# Mutations of a nanobody against the AfaD invasin

The target is the AfaD invasin protein of Enterobacterales: MNNATAGARRWLFVLTGLLLTAAGAAQAGPVLQLTATPGLQAGQVRDGTLLMRGRVSSNDPHGGFRLWCATHAPGDSSVRCVLTGQRHAGNTLRVRLSGEGWQPGPPPEGGMMTFNAERSVAFRIEADGDQQAAADTWAMALSAATTD

The starting nanobody, numbered sequentially along its chain, is: EVQLVESGGRLVRTGGSLRLSCAASGYTFSTYIMGWFRQAPGKEREVVAAISRSGRYTWYADSVKGRFTISRDNAKNTVYLQMNSLKPEDTAVYYCARWRILGSNPGSISSYDYWGQGTQVTVSS

Structure prediction before any mutation:
Amino acid sequence: MNNATAGARRWLFVLTGLLLTAAGAAQAGPVLQLTATPGLQAGQVRDGTLLMRGRVSSNDPHGGFRLWCATHAPGDSSVRCVLTGQRHAGNTLRVRLSGEGWQPGPPPEGGMMTFNAERSVAFRIEADGDQQAAADTWAMALSAATTD
Amino acid sequence: EVQLVESGGRLVRTGGSLRLSCAASGYTFSTYIMGWFRQAPGKEREVVAAISRSGRYTWYADSVKGRFTISRDNAKNTVYLQMNSLKPEDTAVYYCARWRILGSNPGSISSYDYWGQGTQVTVSS
């Protein structure tokens, strides 16, 4: 992460802020791993720009996975997140979840889901619309569950 | 012995509706993901829809989204395919299939270990 100053404000840094697991539980939910796209810079960001690659994993038997933005109330759109800058709360960044083999999840949870029994499945986090992205530190909060 | 028996295929006109059924026997139906496939003359068998063990989650091929609905009744060991707004390109033999325990995704034929005999759907102009 770069604390941008004049001349150095070309880095867009998207942090994975949370592993979304229950503390002390014998049976934790699926594990999320996120990796930021190298070389992201502040400034003009085009719709669909790949911001992060993710993987969701579970060793428990499952038919698939569900993913959604943890910062929305139940029943809200859950593939679209509006991130708030950690250095400056007035900065926002709109992102969305996507990926090959993923589809909209059913109401009321929404989000996205995949039928995929592999131990680990990839997904993407993309810019949601053309926008200006300030240099800032960004935290991504996701929730995940396995499906039957 | 695992058996899957499709029924309900017939001739319908463009724009019509049809419901297919697949009766399953010989295994614990509620513990398996199920799918519908179709094979048009001269084409490869392709996935149409899949449904989770409980029926809560469904998957559809792009060509049928919004027109077809998969459902299941675990008390009756039956999976259904409701087909609306039928088009001539939906003409095919439709197959019910059981997802193998180690299958990976709904579109892969290798994810399924047992198949029905098929039921013919013909959509006329």

All structures and binding effects described here are computed predictions, not measurements.

(1) Nanobody Arg53 is changed to Pro and Tyr57 to Asn, both in CDR2. Arg53 rests against target Asp148, while Tyr57 hydrogen-bonds to target Arg66 and contacts target Pro106, Met113, Phe115 and Thr147. The pair is predicted to impair binding severely, so the starting design remains the parent. No reliable binding mode emerges. Asn may be too small to replace the aromatic ring, and Pro may distort the loop.

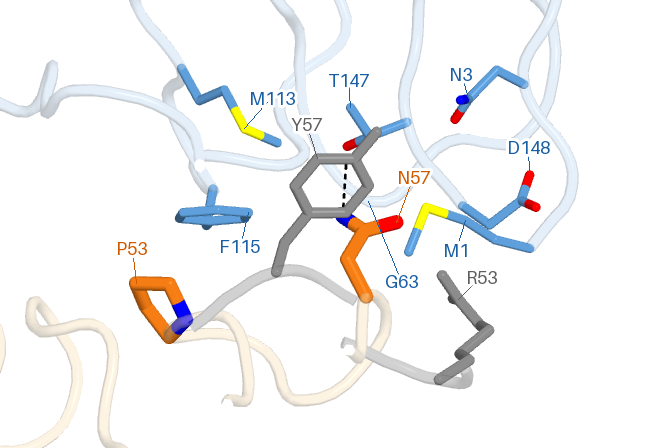
Arg53 to Pro and Tyr57 to Asn, with old side chains gray, new ones orange, and target residues, including Met113, Phe115 and Asp148, blue. Only one of the repeated predictions is pictured each time, with dashes for its possible hydrogen bonds; a bond that most other predictions lack is treated as absent in the text.

(2) In CDR3, Trp99 is changed to Arg and Ile109 to Pro. Trp99 lies against target Phe115, and Ile109 has no lasting target contact. The predicted effect is stabilizing for binding, and this mutant becomes the parent. Arg99 hydrogen-bonds to the Phe115 backbone, Pro109 stays off the interface, and nanobody Ala50 replaces Ile33 and Ser52 against Phe115. The new bond is a plausible cause, although an effect of proline on loop shape cannot be excluded.

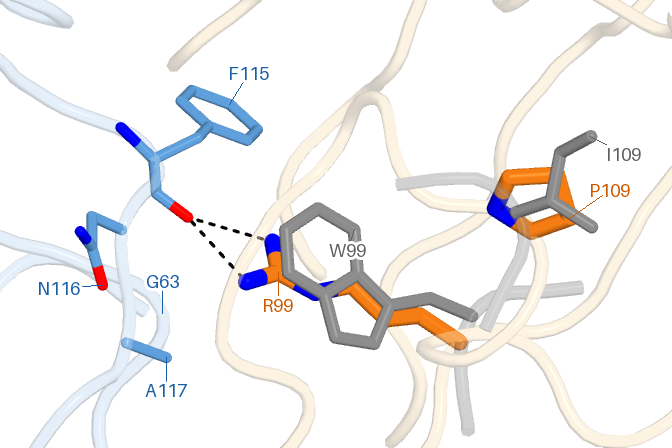
Trp99 to Arg and Ile109 to Pro, with target Gly63, Phe115, Asn116 and Ala117.

(3) Tyr57 and Arg99 are both changed to Phe. Tyr57 covers the target patch around Met113 and Phe115, and Arg99 bonds to the Phe115 backbone. The combination is computed to be unfavorable for binding and is dropped. Phe57 keeps most of the patch but loses Phe115, while Phe99 contacts target Ala117 and cannot form the hydrogen bond. Nanobody Arg56 also comes near target Arg66, so charge repulsion may add to these losses.

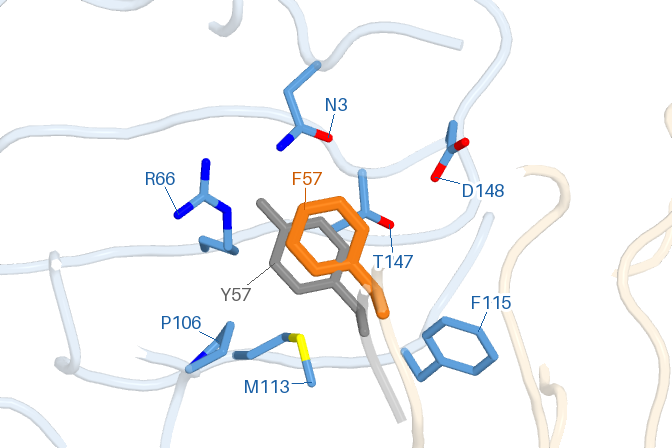
Tyr57 to Phe, with target Arg66, Pro106, Met113, Phe115 and Thr147.

(4) Ser52 in CDR2, which hydrogen-bonds to target Asp148, is changed to Asp. This single mutation greatly impairs predicted binding, and the parent is kept. The mutant cannot be placed on the target with confidence. The likely reason is that a small hydrogen-bond donor gives way to a negative charge facing another negative charge.

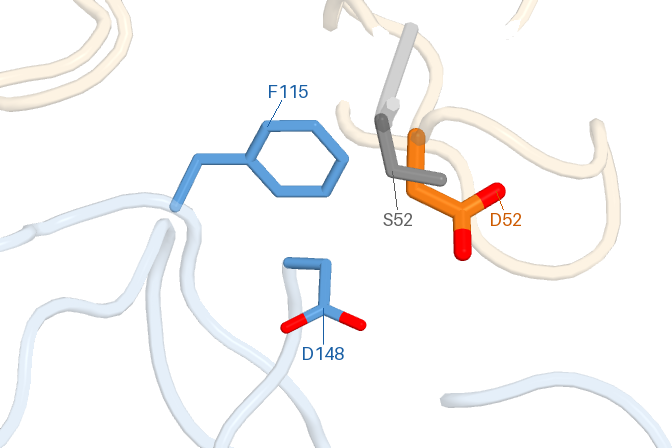
Ser52 to Asp, with target Phe115 and Asp148.

(5) Arg99 to Phe is paired with Ser110 to Ala in CDR3. Arg99 bonds to the backbone of target Phe115, whereas Ser110 makes no consistent contact. The modelled effect on binding is destabilizing, so neither mutation is retained. Phe99 only grazes target Ala117, and Ala110 remains out of contact. Loss of the hydrogen bond is the simplest explanation, though the two mutations are not separated.

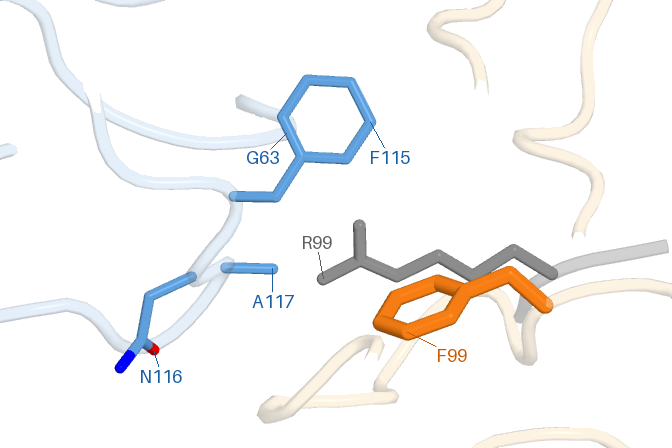
Arg99 to Phe, with target Gly63, Phe115, Asn116 and Ala117.

(6) Nanobody Pro106, a CDR3 residue lying against target Phe115, is changed to Leu. The mutation is roughly neutral for predicted binding and is not carried forward. Leu106 meets the same ring, which suggests that either nonpolar side chain can supply this contact.

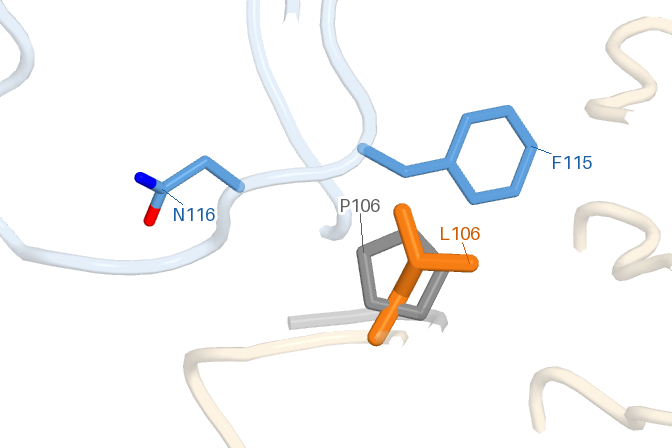
Nanobody Pro106 to Leu, with target Phe115 and Asn116.

(7) Tyr57 is changed to Gln and Arg99 to Leu. In the parent, Tyr57 spans the target patch that includes Phe115, and Arg99 bonds to that residue's backbone. Predicted binding falls sharply, and the parent stands. No dependable complex is obtained. Gln lacks the broad ring and Leu lacks a side-chain donor, so both loops probably lose their hold near Phe115.

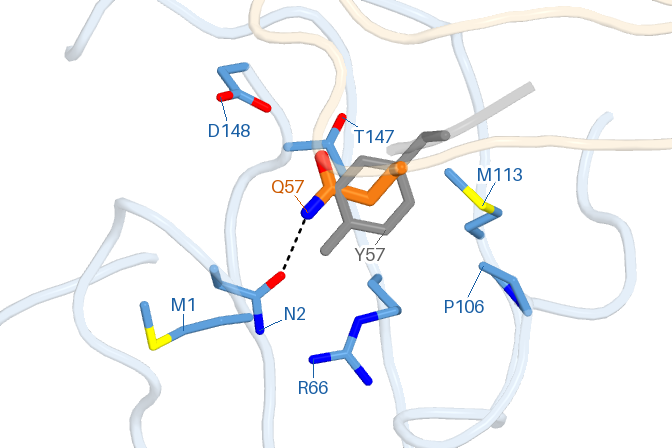
Tyr57 to Gln, with target Arg66, Pro106, Met113 and Thr147.

(8) Arg56 in CDR2 is changed to Phe and Ser104 in CDR3 to Tyr. Arg56 forms a salt bridge with target Glu109. Ser104 touches target Glu118 and shares a main-chain hydrogen bond with target Ala117. The pair is predicted to destabilize binding and is discarded. Phe56 contacts target Pro106, and Tyr104 lies against Ala117 and Glu118, but the salt bridge and hydrogen bond are gone. The added packing apparently does not make up for them.

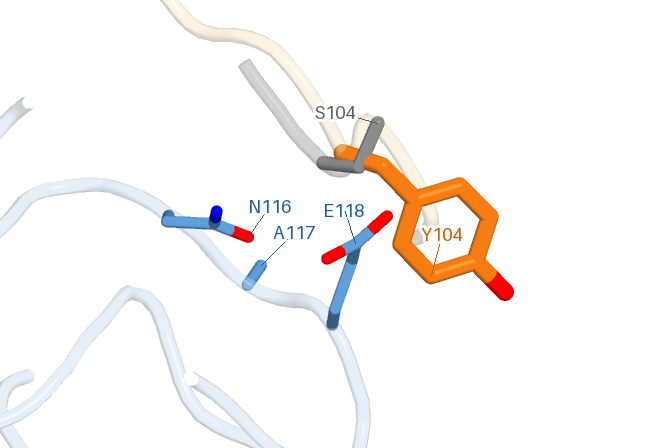
Ser104 to Tyr, with target Asn116, Ala117 and Glu118.

(9) In CDR2, Thr58 is changed to Lys and Trp59 to Val. Thr58 bonds through its backbone to target Gln103, while Trp59 hydrogen-bonds to Gln103 and rests against it and target Phe115. The mutations are unfavorable for modelled binding, leaving the parent in place. Lys58 preserves the backbone bond, and Val59 touches both target residues but makes no hydrogen bond. The smaller surface of Val may be responsible, although Lys58 could also contribute.

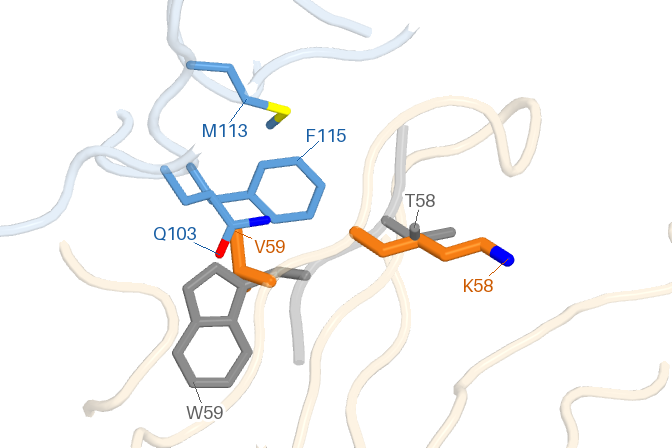
Thr58 to Lys and Trp59 to Val, with target Gln103, Met113 and Phe115.

(10) Ser54 in CDR2 is changed to His and Arg99 to Val. Ser54 bonds to target Asp148 through both backbone and side chain, and Arg99 bonds to the backbone of target Phe115. The pair is expected to impair binding greatly and is rejected. The mutant has no well-defined position on the target. His may be too bulky beside Asp148, and Val cannot reproduce the arginine's bond.

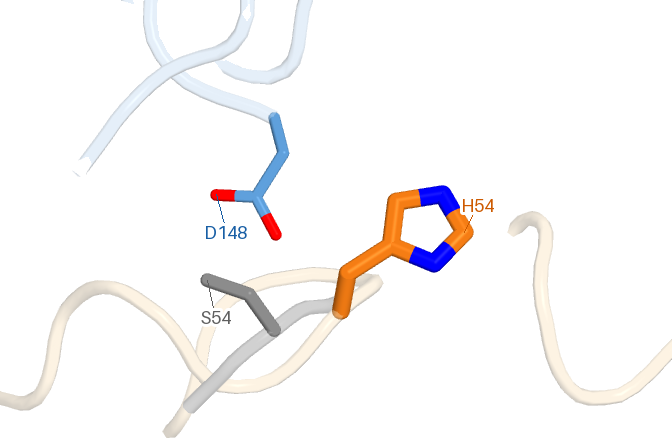
Ser54 to His, with target Asp148.

(11) Arg99 and Ile101 in CDR3 are both changed to Phe. Arg99 bonds to the backbone of target Phe115, and Ile101 just brushes target His62. The computed result is destabilizing for binding, and the parent is unchanged. Phe99 makes marginal contact with target Ala117, Phe101 finds no steady partner, and nanobody Ile33 and Ser52 return to Phe115. Phe99 has now fared worse alongside three different mutations, which points to the loss of Arg99 as the shared cause without proving it.

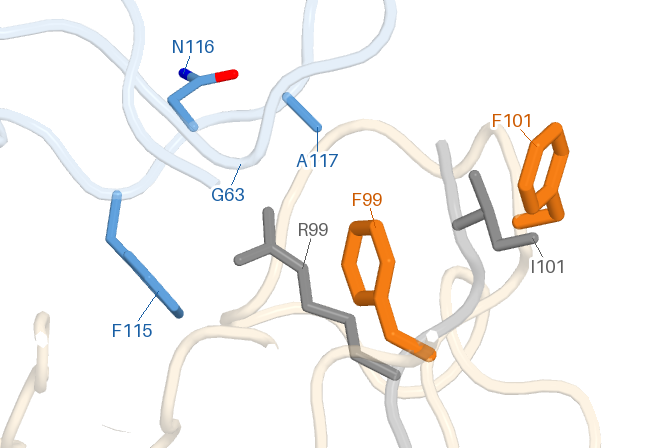
Arg99 to Phe and Ile101 to Phe, with target Gly63, Phe115, Asn116 and Ala117.

(12) Ser52 to Asp is combined with Arg56 to Asn. Ser52 hydrogen-bonds to target Asp148, and Arg56 pairs with target Glu109. The combination is strongly unfavorable for predicted binding and is not kept. Again no reliable complex forms. Asp52 alone has a similar effect in mutant 4, so repulsion from Asp148 probably suffices, and the role of Asn56 is unresolved.

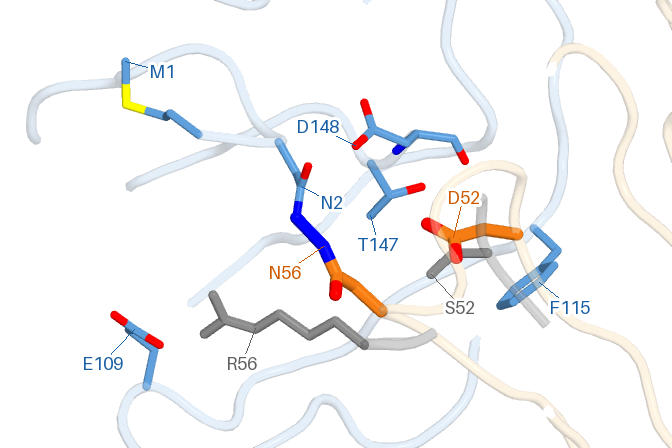
Ser52 to Asp and Arg56 to Asn, with target Glu109, Phe115, Thr147 and Asp148.

(13) Trp59 is changed to Tyr and Ile101 to Gln. Trp59 contacts target Gln103 and Phe115, and Ile101 lightly touches target His62. Together they improve predicted binding, and this mutant becomes the parent. Tyr59 keeps only the Phe115 contact, so the side-chain hydrogen bond to Gln103 appears dispensable. Gln101 has no persistent partner. The contacts do not explain the gain, but comparison with Val59 suggests that an aromatic ring suits position 59.

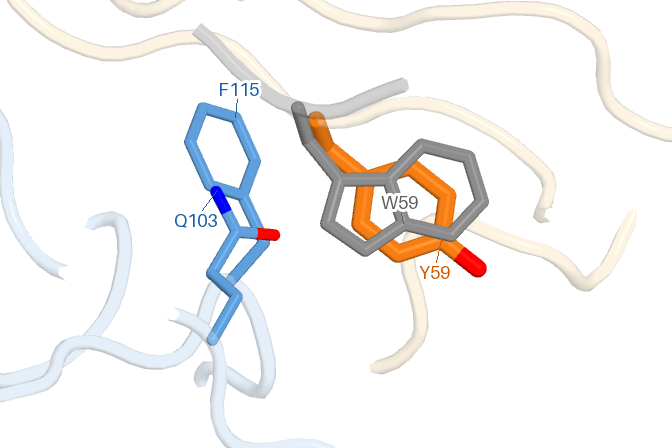
Trp59 to Tyr, with target Gln103 and Phe115.

(14) Ser52 is changed to Lys and Ser54 to Arg. Both serines hydrogen-bond to target Asp148. The predicted effect on binding is severely destabilizing, and the parent is retained. No trustworthy binding mode is found, even though positive charges might seem to complement an aspartate. The site probably requires short hydrogen-bond donors and has no room for long side chains.

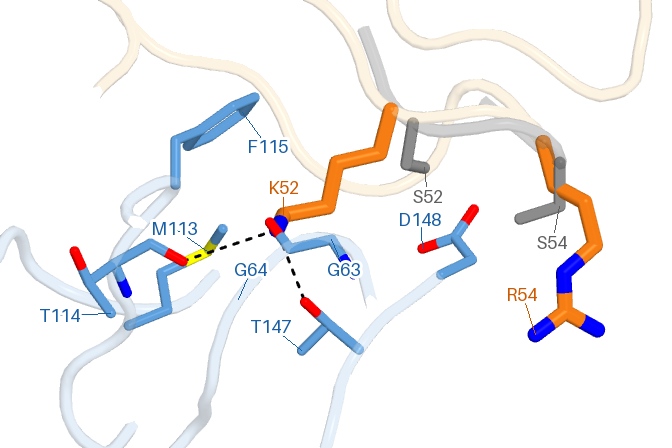
Ser52 to Lys and Ser54 to Arg, with target Met113, Phe115, Thr147 and Asp148.

(15) Ser111 in CDR3, which has no stable contact with the target, is changed to Asp. The mutation is favorable for predicted binding and is adopted. Asp111 also stays off the interface, but other contacts shift. Nanobody Ile33 replaces Ala50 against target Phe115, and the main-chain bond to target Ala117 passes from nanobody Ser104 to Gly103. The benefit is presumably indirect, perhaps through the conformation of CDR3.

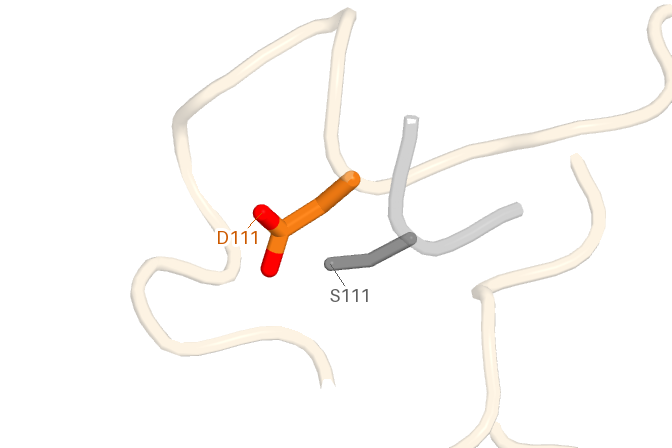
Ser111 to Asp, with no target residue near enough to be drawn.

Mutant 15 is the best design overall, with predicted binding far better than that of the starting nanobody. It carries Trp59 to Tyr, Trp99 to Arg, Ile101 to Gln, Ile109 to Pro and Ser111 to Asp.

Its sequence is: EVQLVESGGRLVRTGGSLRLSCAASGYTFSTYIMGWFRQAPGKEREVVAAISRSGRYTYYADSVKGRFTISRDNAKNTVYLQMNSLKPEDTAVYYCARRRQLGSNPGSPSDYDYWGQGTQVTVSS

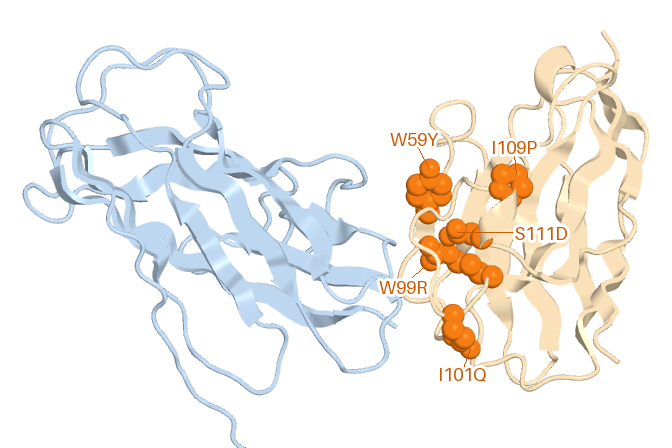
The final complex, with the target pale blue, the nanobody pale orange, and side chains that differ from the start as orange spheres.

The predictions favor a binder that surrounds target Phe115 and holds target Asp148 with small polar residues. Around Phe115, this means Tyr at nanobody position 57, an aromatic ring at 59, a nonpolar residue such as Pro or Leu at 106, and Arg at 99 to reach the target backbone. At Asp148, it means keeping nanobody Ser52 and Ser54. Backbone hydrogen bonds to target Gln103 and Ala117 complete the interface, and Asp at nanobody position 111 helps from outside it. The clearest change to avoid is an acidic residue at 52. On the evidence of paired mutations, the predictions also disfavor bulky residues at 52 and 54, nonaromatic residues at 57 and 59, hydrophobic residues at 99, and aromatic replacements at 56 and 104.